The antibody Fv in this study covered an arginine-rich surface on a MerR family DNA-binding transcriptional regulator from Phyllobacteriaceae. The patch ran from short helices and the loop preceding them across to a pair of strands joined by a turn. All structures and effects on binding described here were a prediction model's presumably sensible estimates, and none was measured.

Target sequence: MHPDTHTGNLIGLVRDEAGNDAETMYRIGELSREFNVTLRTLRFYEDRKLLSPKRVGSTRLYSAADRERLKLILLAKRSGFSLSEIEEILEVNDQDHLTRDATEKLISKFKRQVGVLSDQKKEIDEALDEISETISYLESQL

Starting Fv: VH: EVQLVESGGGLVQPGGSLRLSCAASEISRGINLMRWVRQAPGKGLEWVSDIIDPGQTYYADSVKGRFSISRDNSKNTMYLQMSDLRAEDTAVYYCARESNSDKDIHTVWGQGTTVTVSS VL: DIQMTQSPASLSASVGDRVTISCQASQDIDDELNWYQHKPGRAPKLLIFDASRLNTGVPSRFSGSGSGTHFTLTISSLQPEDIATYYCLQPSSNSETFGGGTKVEIK

Folding the sequences together gives this model.
């Protein structure tokens, strides 16, 4: 994990903060290299309509907006959301501004995910404790 | 119908410079990609460089730092500035333009211009 | 860079024969592969893009298949006008790579 990697705000792109109409386009290999994802993964996100590259000749070109969407997709995936949950989050993120109802639905979804992740952390912590005890025992037998 | 015509090839000594031109017969609408591809005598095709709207450039490792691709939209012309030329740069140089047409890829190529790097 | 290895380097076949040309990528490129036909004295021609999609105007005897690292171009019934050198190309990275080419001749 890069300590300098910016983890995007899942909703922070609603405003026109990016300075935006960046005309820079990215090839699939550039995004693959930057985010350490396979070309197959990027093509899968396109097939699921999570990314919408333009085609110029035989080349797929992703916009600056697509690059920001990819950041959000990867953050949500890393946070344990399913693909269909990611699709829902992106639909809300595509709005110019959040409604009260959309905000409340996102809060509920994120709260549920915090619970899931907390349970997983607890299980990992327990496994680490067990392994540490096993190591201590084995070292005592030397 | 769009036509591409390359020019500027010729004989040059190692270390020399040339500028290739690729003139298009019509202004392109929308985003397009233009490229240079070369073929050395007895060899296969080798990609050299791309320029993609609005101006992003890409180069093969073999020419990076020596070649510079550019475009002058007012003249509807793409250029390849070649510097520090070497014998392995001897080739026929083709320009091409790719764009979309409905659901297909529309590709136009020039006839090629020959660059010979020899003492 | 991604290396593209084509085989065979050349082949001869009779009119009507089924011809298969292989292209191997050094890493997974999904379906990001084009096939080009290059006849002497002419500009190259795009036959297939996205590994298997036939470009408009290309005869239906041409087909492409494959995904990942191994791809094939097939000519189901070779015709005299198919005499050419065929190249695969991966256009997906910052550096595009052609295969070495396959020269197809008629016996």
């Amino acid at each position: 994990m890069h300590p300098d990697t910016h983890t995007g705000n899942l909703i922070g792109l609603v405003r026109d903060e990016a300075g935006n109409d960046a005309e820079t386009m990215y090839r699939i290999g550039e995004l693959s290299r930057e985010f350490n994802v396979t070309l197959r993964t990027l093509r899968f996100y396109e097939d699921r309509k999570l990314l919408s590259p333009k085609r110029v000749g035989s080349t797929r070109l992703y916009s600056a907006a697509d690059r920001e969407r990819l950041k959000l997709i990867l953050l949500a995936k890393r946070s344990g959301f399913s693909l269909s949950e990611i699709e829902e989050i992106l639909e809300v993120n595509d709005q110019d501004h959040l409604t009260r109802d959309a905000t409340e639905k996102l809060i509920s979804k994120f709260k549920r995910q915090v619970g899931v992740l907390s349970d997983q952390k607890k299980e990992i912590d327990e496994a680490l404790d067990e392994i540490s005890e096993t190591i201590s025992y084995l070292e005592s037998q030397l | 119908e769009v036509q591409l015509v390359e020019s500027g090839g010729g004989l040059v000594q190692p270390g020399g410079s040339l500028r290739l031109s690729c003139a298009a017969s019509e202004i392109s609408r929308g985003i397009n990609l233009m490229r240079w591809v070369r073929q050395a005598p007895g060899k296969g095709l080798e990609w050299v460089s791309d320029i993609i709207d609005p101006g992003q450039t890409y180069y093969a490792d073999s020419v990076k730092g020596r070649f510079s691709i550019s475009r002058d939209n007012s003249k509807n012309t793409m250029y390849l500035q070649m510097s520090d030329l070497r014998a392995e740069d001897t080739a026929v140089y083709y320009c091409a333009r790719e764009s979309n047409s409905d659901k297909d890829i529309h590709t136009v190529w020039g006839q090629g211009t020959t660059v010979t790097v020899s003492s | 860079d991604i290396q593209m290895t084509q085989s065979p380097a050349s082949l001869s076949a009779s009119v009507g024969d089924r011809v298969t040309i292989s292209c191997q990528a050094s890493q997974d490129i999904d379906d990001e592969l084009n096939w080009y036909q290059h006849k002497p004295g002419r500009a190259p021609k795009l036959l297939i893009f996205d590994a298997s999609r036939l470009n408009t105007g290309v005869p239906s005897r041409f087909s492409g298949s494959g995904s990942g690292t191994h791809f094939t171009l097939t000519i189901s019934s070779l015709q005299p006008e198919d005499i050419a050198t065929y190249y695969c190309l991966q256009p997906s990275s910052n550096s595009e790579t052609f295969g070495g080419g396959t020269k197809v001749e008629i016996k």

Binder residues carry the prefix HC (heavy chain) or LC (light chain), and unprefixed residues belong to the target. Numbering runs sequentially along each chain and follows no antibody scheme.

In the starting model, HC D50 and LC E96 both paired with R27. The acidic residues of CDR-L1 faced R40, R43 and R60, while LC D50 reached R55 and R60. CDR-H3 lay against the turn at G57 and S58. Each mutant was compared with the parent sequence, meaning the best design up to that point.

The first mutation was LC D30→Y, in CDR-L1, and predicted affinity was higher. The aspartate had formed salt bridges with the helical residues R40 and R43, whereas the tyrosine lay against both side chains. Arginine offers a flat guanidinium group and an aliphatic stem as well as a charge, and an aromatic ring can cover either. LC E32 also gained a salt bridge to R43, so the ring probably added contact while neighboring acids still met the charge. This mutant became the parent sequence.

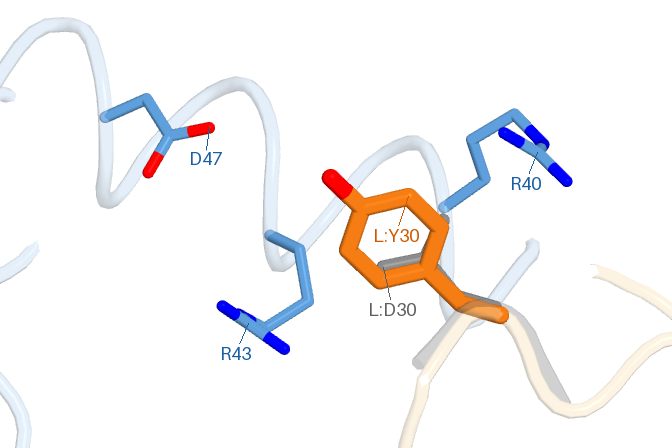
LC D30→Y with R40, R43 and D47, showing the old side chain in gray, the new one in orange and target residues in blue. These views use one predicted model apiece and draw its polar contacts as dashes; the description keeps to bonds found in a majority of the models.

The reversion LC Y30→D, combined with LC N94→T in CDR-L3, was disfavored by the calculation. Aspartate recovered its salt bridges to R40 and R43 at the expense of the ring. Threonine still touched E30 but lacked the hydrogen bond that asparagine had made to R33. Since the first mutant had already placed aspartate below tyrosine, the reversion could account for the decline, leaving the effect of threonine uncertain.

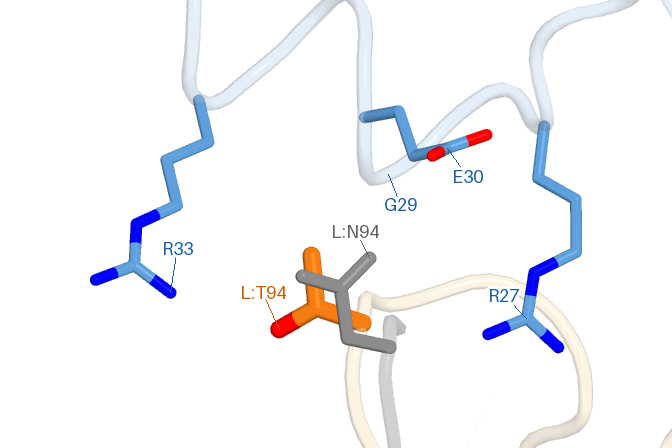
LC N94→T with R27, G29, E30 and R33.

With LC D50→E, in CDR-L2, predicted affinity was essentially unchanged. Glutamate kept the salt bridges to the strand residues R55 and R60 and leaned against R55, while HC E98 lost contact with G57. These flexible arginines apparently accommodated an acid of either length. The parent sequence was retained.

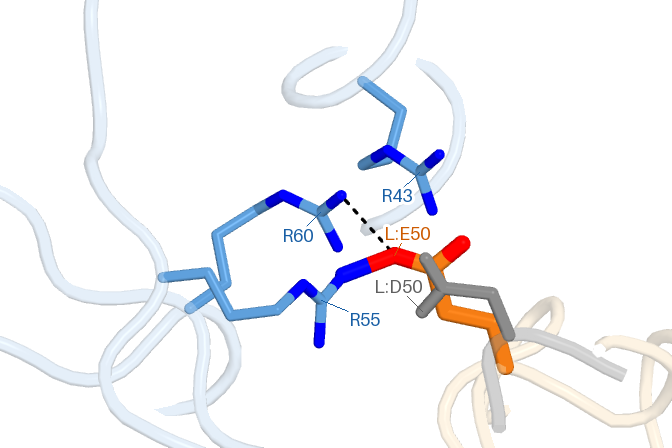
LC D50→E with R43, R55 and R60.

The calculation favored LC S92→V, in CDR-L3. Serine had been held by a main-chain hydrogen bond to G29; valine lacked that bond in this model but met the side chain of L39. LC E32 also came against I28 and the framework residue LC F49 against R55, although LC N34 lost its hydrogen bond to S58. I28 and L39 provided a hydrophobic spot among the charges, which a small branched hydrocarbon plausibly covered better than a hydroxyl group. The valine was carried forward.

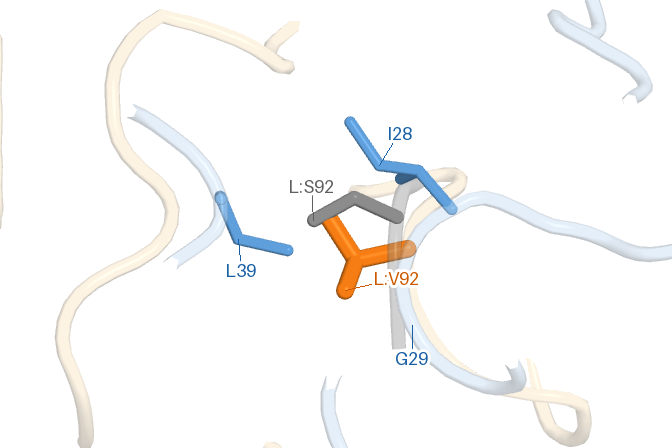
LC S92→V with I28, G29 and L39.

At the next position, LC S93→T left predicted affinity about where it had been. Serine had only grazed R27 and R33, and threonine grazed R27 alone. Elsewhere, HC I52 and HC N100 gained contact with V56, while HC Y58 drew away from E30. The added methyl group seemed to find little to cover, and it was not adopted at this stage.

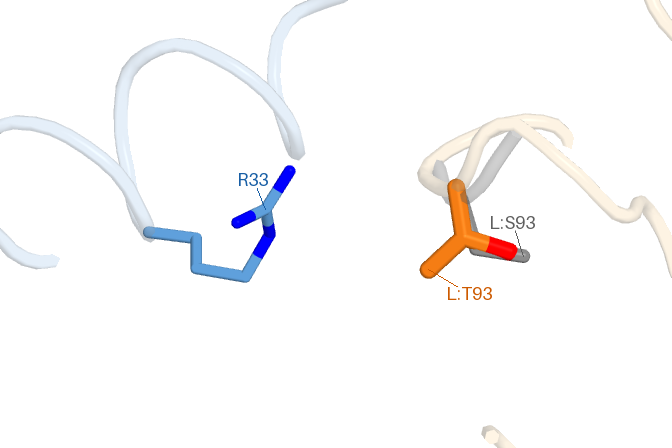
LC S93→T with R33.

HC N100→S, in CDR-H3, was neutral in the calculation. Asparagine had hydrogen-bonded to the backbone of G57, and serine bonded to the backbone of R55 instead. The exposed main chain around this turn appeared to offer a partner to either small polar residue. Asparagine stayed.

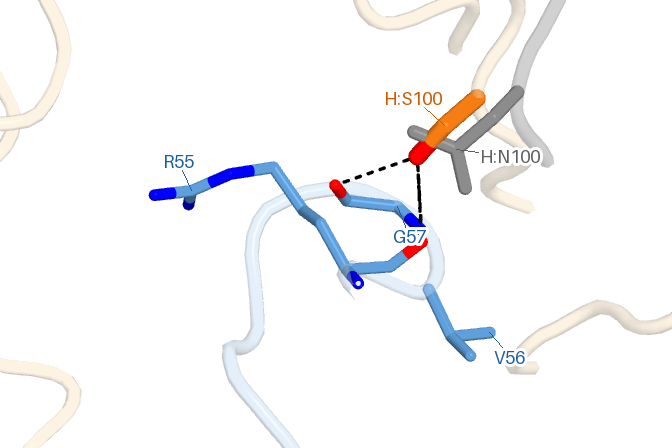
HC N100→S with R55, V56 and G57.

Predicted affinity also held steady for LC Y30→H. Tyrosine in the parent sequence touched L39, R40 and R43, and the smaller histidine kept the arginines without reaching the leucine. The result suggested that a flat ring against the arginines mattered more than the particular features of tyrosine, which nevertheless remained in place.

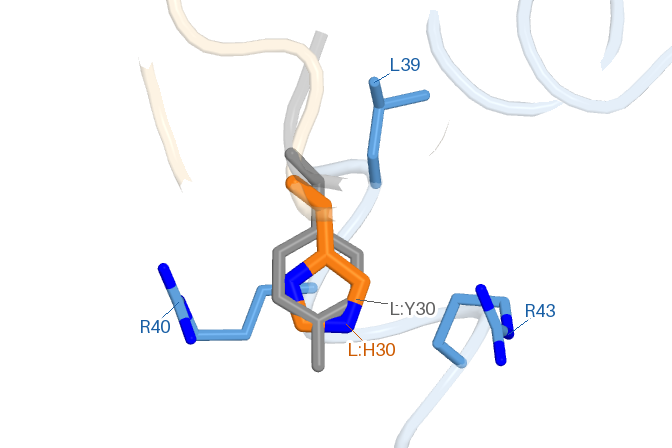
LC Y30→H with L39, R40 and R43.

The double mutant LC E32→W and LC D50→A, spanning CDR-L1 and CDR-L2, was strongly disfavored by the calculation. LC E32 had touched I28 and paired with R43 and R60, and LC D50 had paired with R55 and R60. Without them the Fv could not be placed reliably on the target, so no new contacts could be assigned. The loss of both acidic partners of R60 was a likely cause, as was the bulk of tryptophan, but the two mutations could not be judged separately.

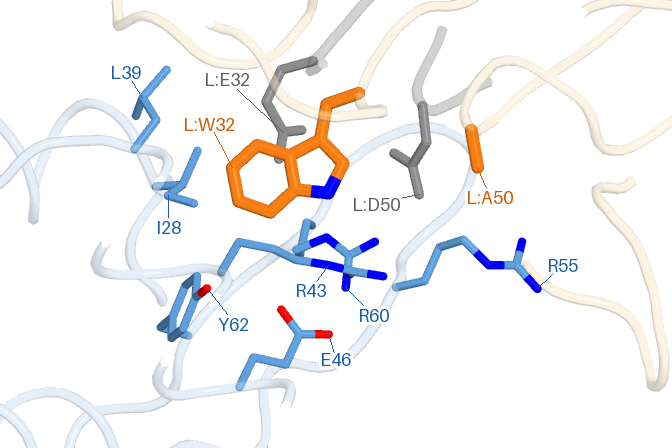
LC E32→W and LC D50→A with I28, L39, R43, E46, R55, R60 and Y62.

Pairing HC R35→D, in CDR-H1, with LC D50→Y gave lower predicted affinity. The arginine had merely brushed S58 and T59, and the aspartate found no consistent partner. Tyrosine hydrogen-bonded to R55 and lay along R55, S58 and R60, but the salt bridges were gone, and HC I105 and LC F49 both lost contact with R55. Exchanging an acid for a ring may have suited this site less well than LC position 30. The charge reversal at HC position 35 could also have been responsible.

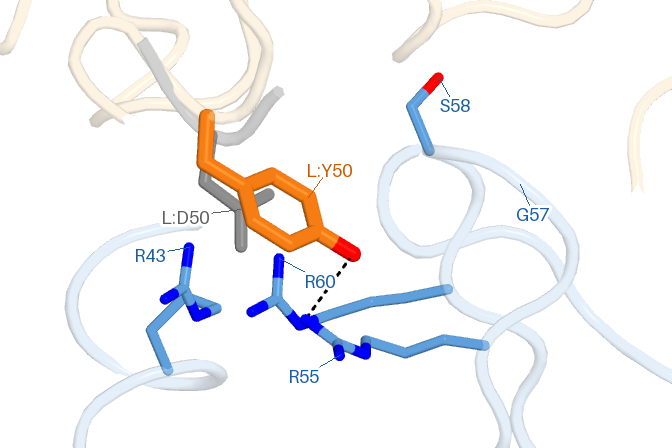
LC D50→Y with R43, R55, G57, S58 and R60.

The calculation disfavored LC Y30→D together with LC V92→T. Aspartate again paired with R40 and R43, but it did not reach L39, and LC E32 lost its salt bridge to R43. Threonine, similar in shape to valine, touched I28 and L39 and made the main-chain bond to G29. The missing ring was the better-supported explanation, although a hydroxyl group beside hydrophobic residues might have added a cost.

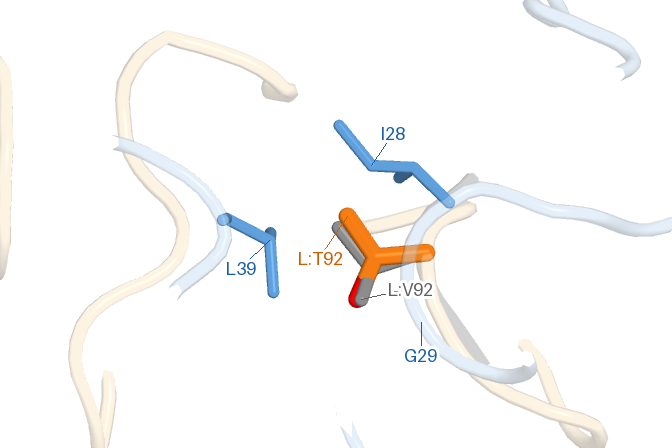
LC V92→T with I28, G29 and L39.

For HC Q56→N, in CDR-H2, combined with LC S93→T, predicted affinity was higher. Glutamine had hydrogen-bonded to the backbone of M25. The shorter asparagine bonded to the backbones of both E23 and M25 and rested against the methionine. LC T93 made a main-chain hydrogen bond to R27, and LC N94 made one to E30, while HC Y58 gave up its contacts with E30.

Because LC S93→T alone had been neutral in the same parent sequence, the gain probably came from the asparagine or from the combination. A shorter amide has less flexibility to lose when it binds exposed backbone. Both mutations entered the parent sequence.

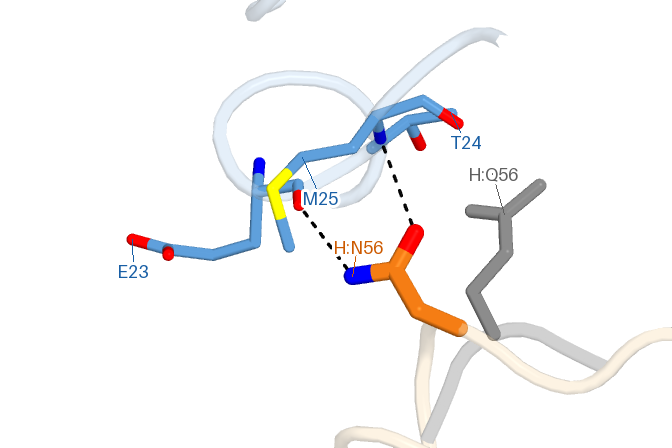
HC Q56→N with E23, T24 and M25.

LC P91→I, in CDR-L3, made no appreciable difference to predicted affinity. Proline had made only glancing contact with R27, whereas isoleucine reached S58, and LC N34 regained its hydrogen bond to that serine. However, HC I52, HC Y58 and HC I105 lost contact with V56, R27 and R55, respectively. The gains and losses may have cancelled, and proline was kept.

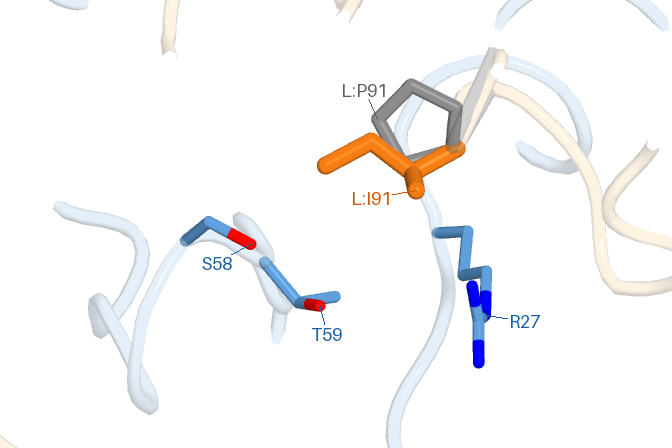
LC P91→I with R27, S58 and T59.

When HC S28→P, in CDR-H1, accompanied LC P91→I, the calculation again showed no preference. Neither serine nor proline at HC position 28 engaged the target consistently. Isoleucine once more met S58 while heavy-chain contacts with V56 and R55 lapsed, this time along with one to G57. The added proline appeared to be tolerated away from the interface, and neither mutation was retained.

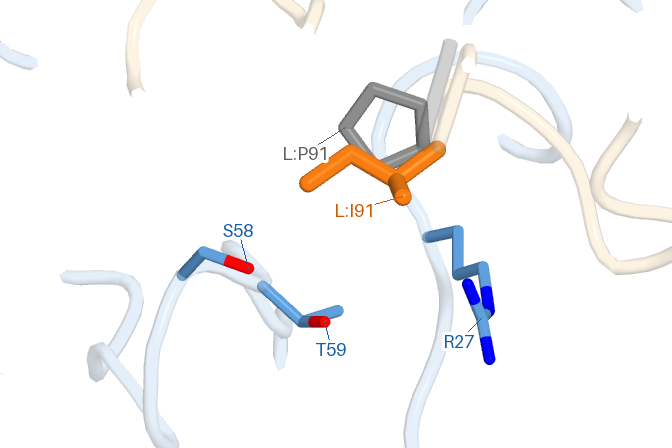
LC P91→I, from the double mutant, with R27, S58 and T59.

Predicted affinity was lower for LC D31→P, in CDR-L1. Proline touched R43 but could not replace the aspartate's salt bridge to it. The adjacent LC Y30 also lost contact with R40 and R43, and new contacts from LC D28 to R40 and LC I29 to L39 did not compensate. Proline probably both removed a useful charge and altered the loop that presented the ring.

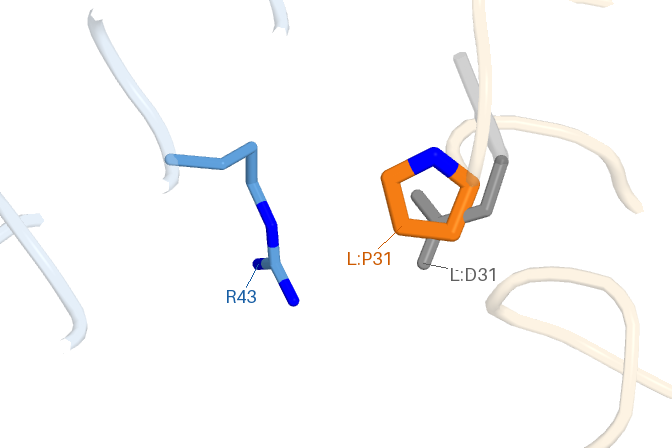
LC D31→P with R43.

HC L33→D, in CDR-H1, together with LC Y30→E gave much lower predicted affinity. The leucine had lightly touched V56 and T59, and the tyrosine had covered R40 and R43. The mutant adopted a different pose, with the aspartate against T38 and the glutamate against T59. Those contacts reflected the relocation and did not reveal which mutation had caused it. Adding negative charge was evidently no guarantee of recognition, even on this basic surface.

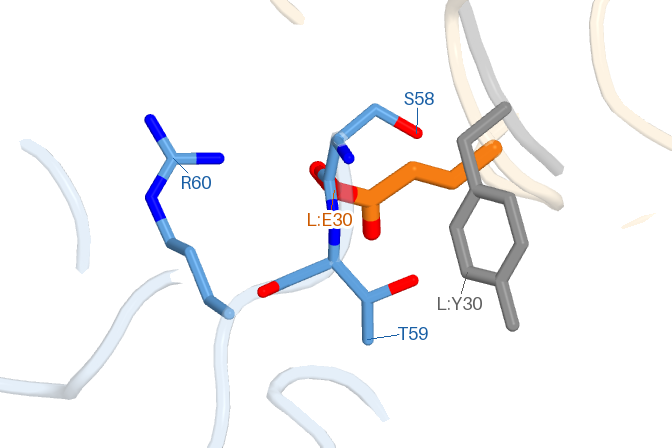
LC Y30→E with S58, T59 and R60, with the old binder laid onto the new pose.

The combination of LC D31→P with LC E96→D, in CDR-L3, was heavily disfavored by the calculation. Proline again replaced the salt bridge to R43 with simple contact, and LC Y30 lost R40. The shorter acid at LC position 96 still paired with R27 but no longer lay against it, and HC Y58 lost contact with R27 as well. The decline exceeded that for LC D31→P alone, suggesting that glutamate's extra length helped enclose R27, at least in this background.

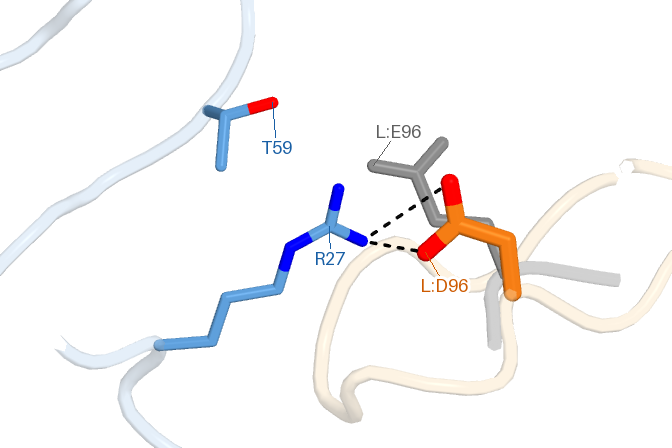
LC E96→D with R27 and T59.

The best design overall carried LC D30→Y, LC S92→V, LC S93→T and HC Q56→N. Its predicted affinity was much higher than that of the starting Fv, and its interface was modelled with moderate confidence.

Final Fv: VH: EVQLVESGGGLVQPGGSLRLSCAASEISRGINLMRWVRQAPGKGLEWVSDIIDPGNTYYADSVKGRFSISRDNSKNTMYLQMSDLRAEDTAVYYCARESNSDKDIHTVWGQGTTVTVSS VL: DIQMTQSPASLSASVGDRVTISCQASQDIYDELNWYQHKPGRAPKLLIFDASRLNTGVPSRFSGSGSGTHFTLTISSLQPEDIATYYCLQPVTNSETFGGGTKVEIK

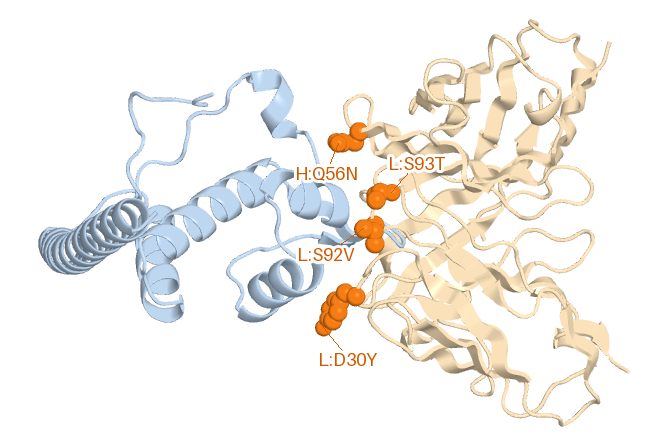
The final complex, with the target in pale blue, the binder in pale orange and the side chains that differ from the start as orange spheres.

Taken together, the predictions favored a binder that met the target's arginines with both charge and shape. R40 and R43 were best covered by a ring at LC position 30, tyrosine or histidine, with the acids LC D31 and LC E32 alongside. R55 and R60 accepted aspartate or glutamate at LC position 50. R27 lay between HC D50, HC Y58 and LC E96, where the longer acid appeared preferable. Beyond the arginines, the predictions favored valine at LC position 92 for I28 and L39, and probably a short amide at HC position 56 for the backbone of E23 and M25. HC E98, HC I105 and a small polar residue at HC position 100 held the turn around G57 and S58.

The predictions argued against proline at LC position 31 and against an acid in place of the ring at LC position 30. With less certainty, because the evidence came from double mutants, they also argued against removing the acids facing R60, shortening LC E96, or introducing aspartate at HC positions 33 and 35.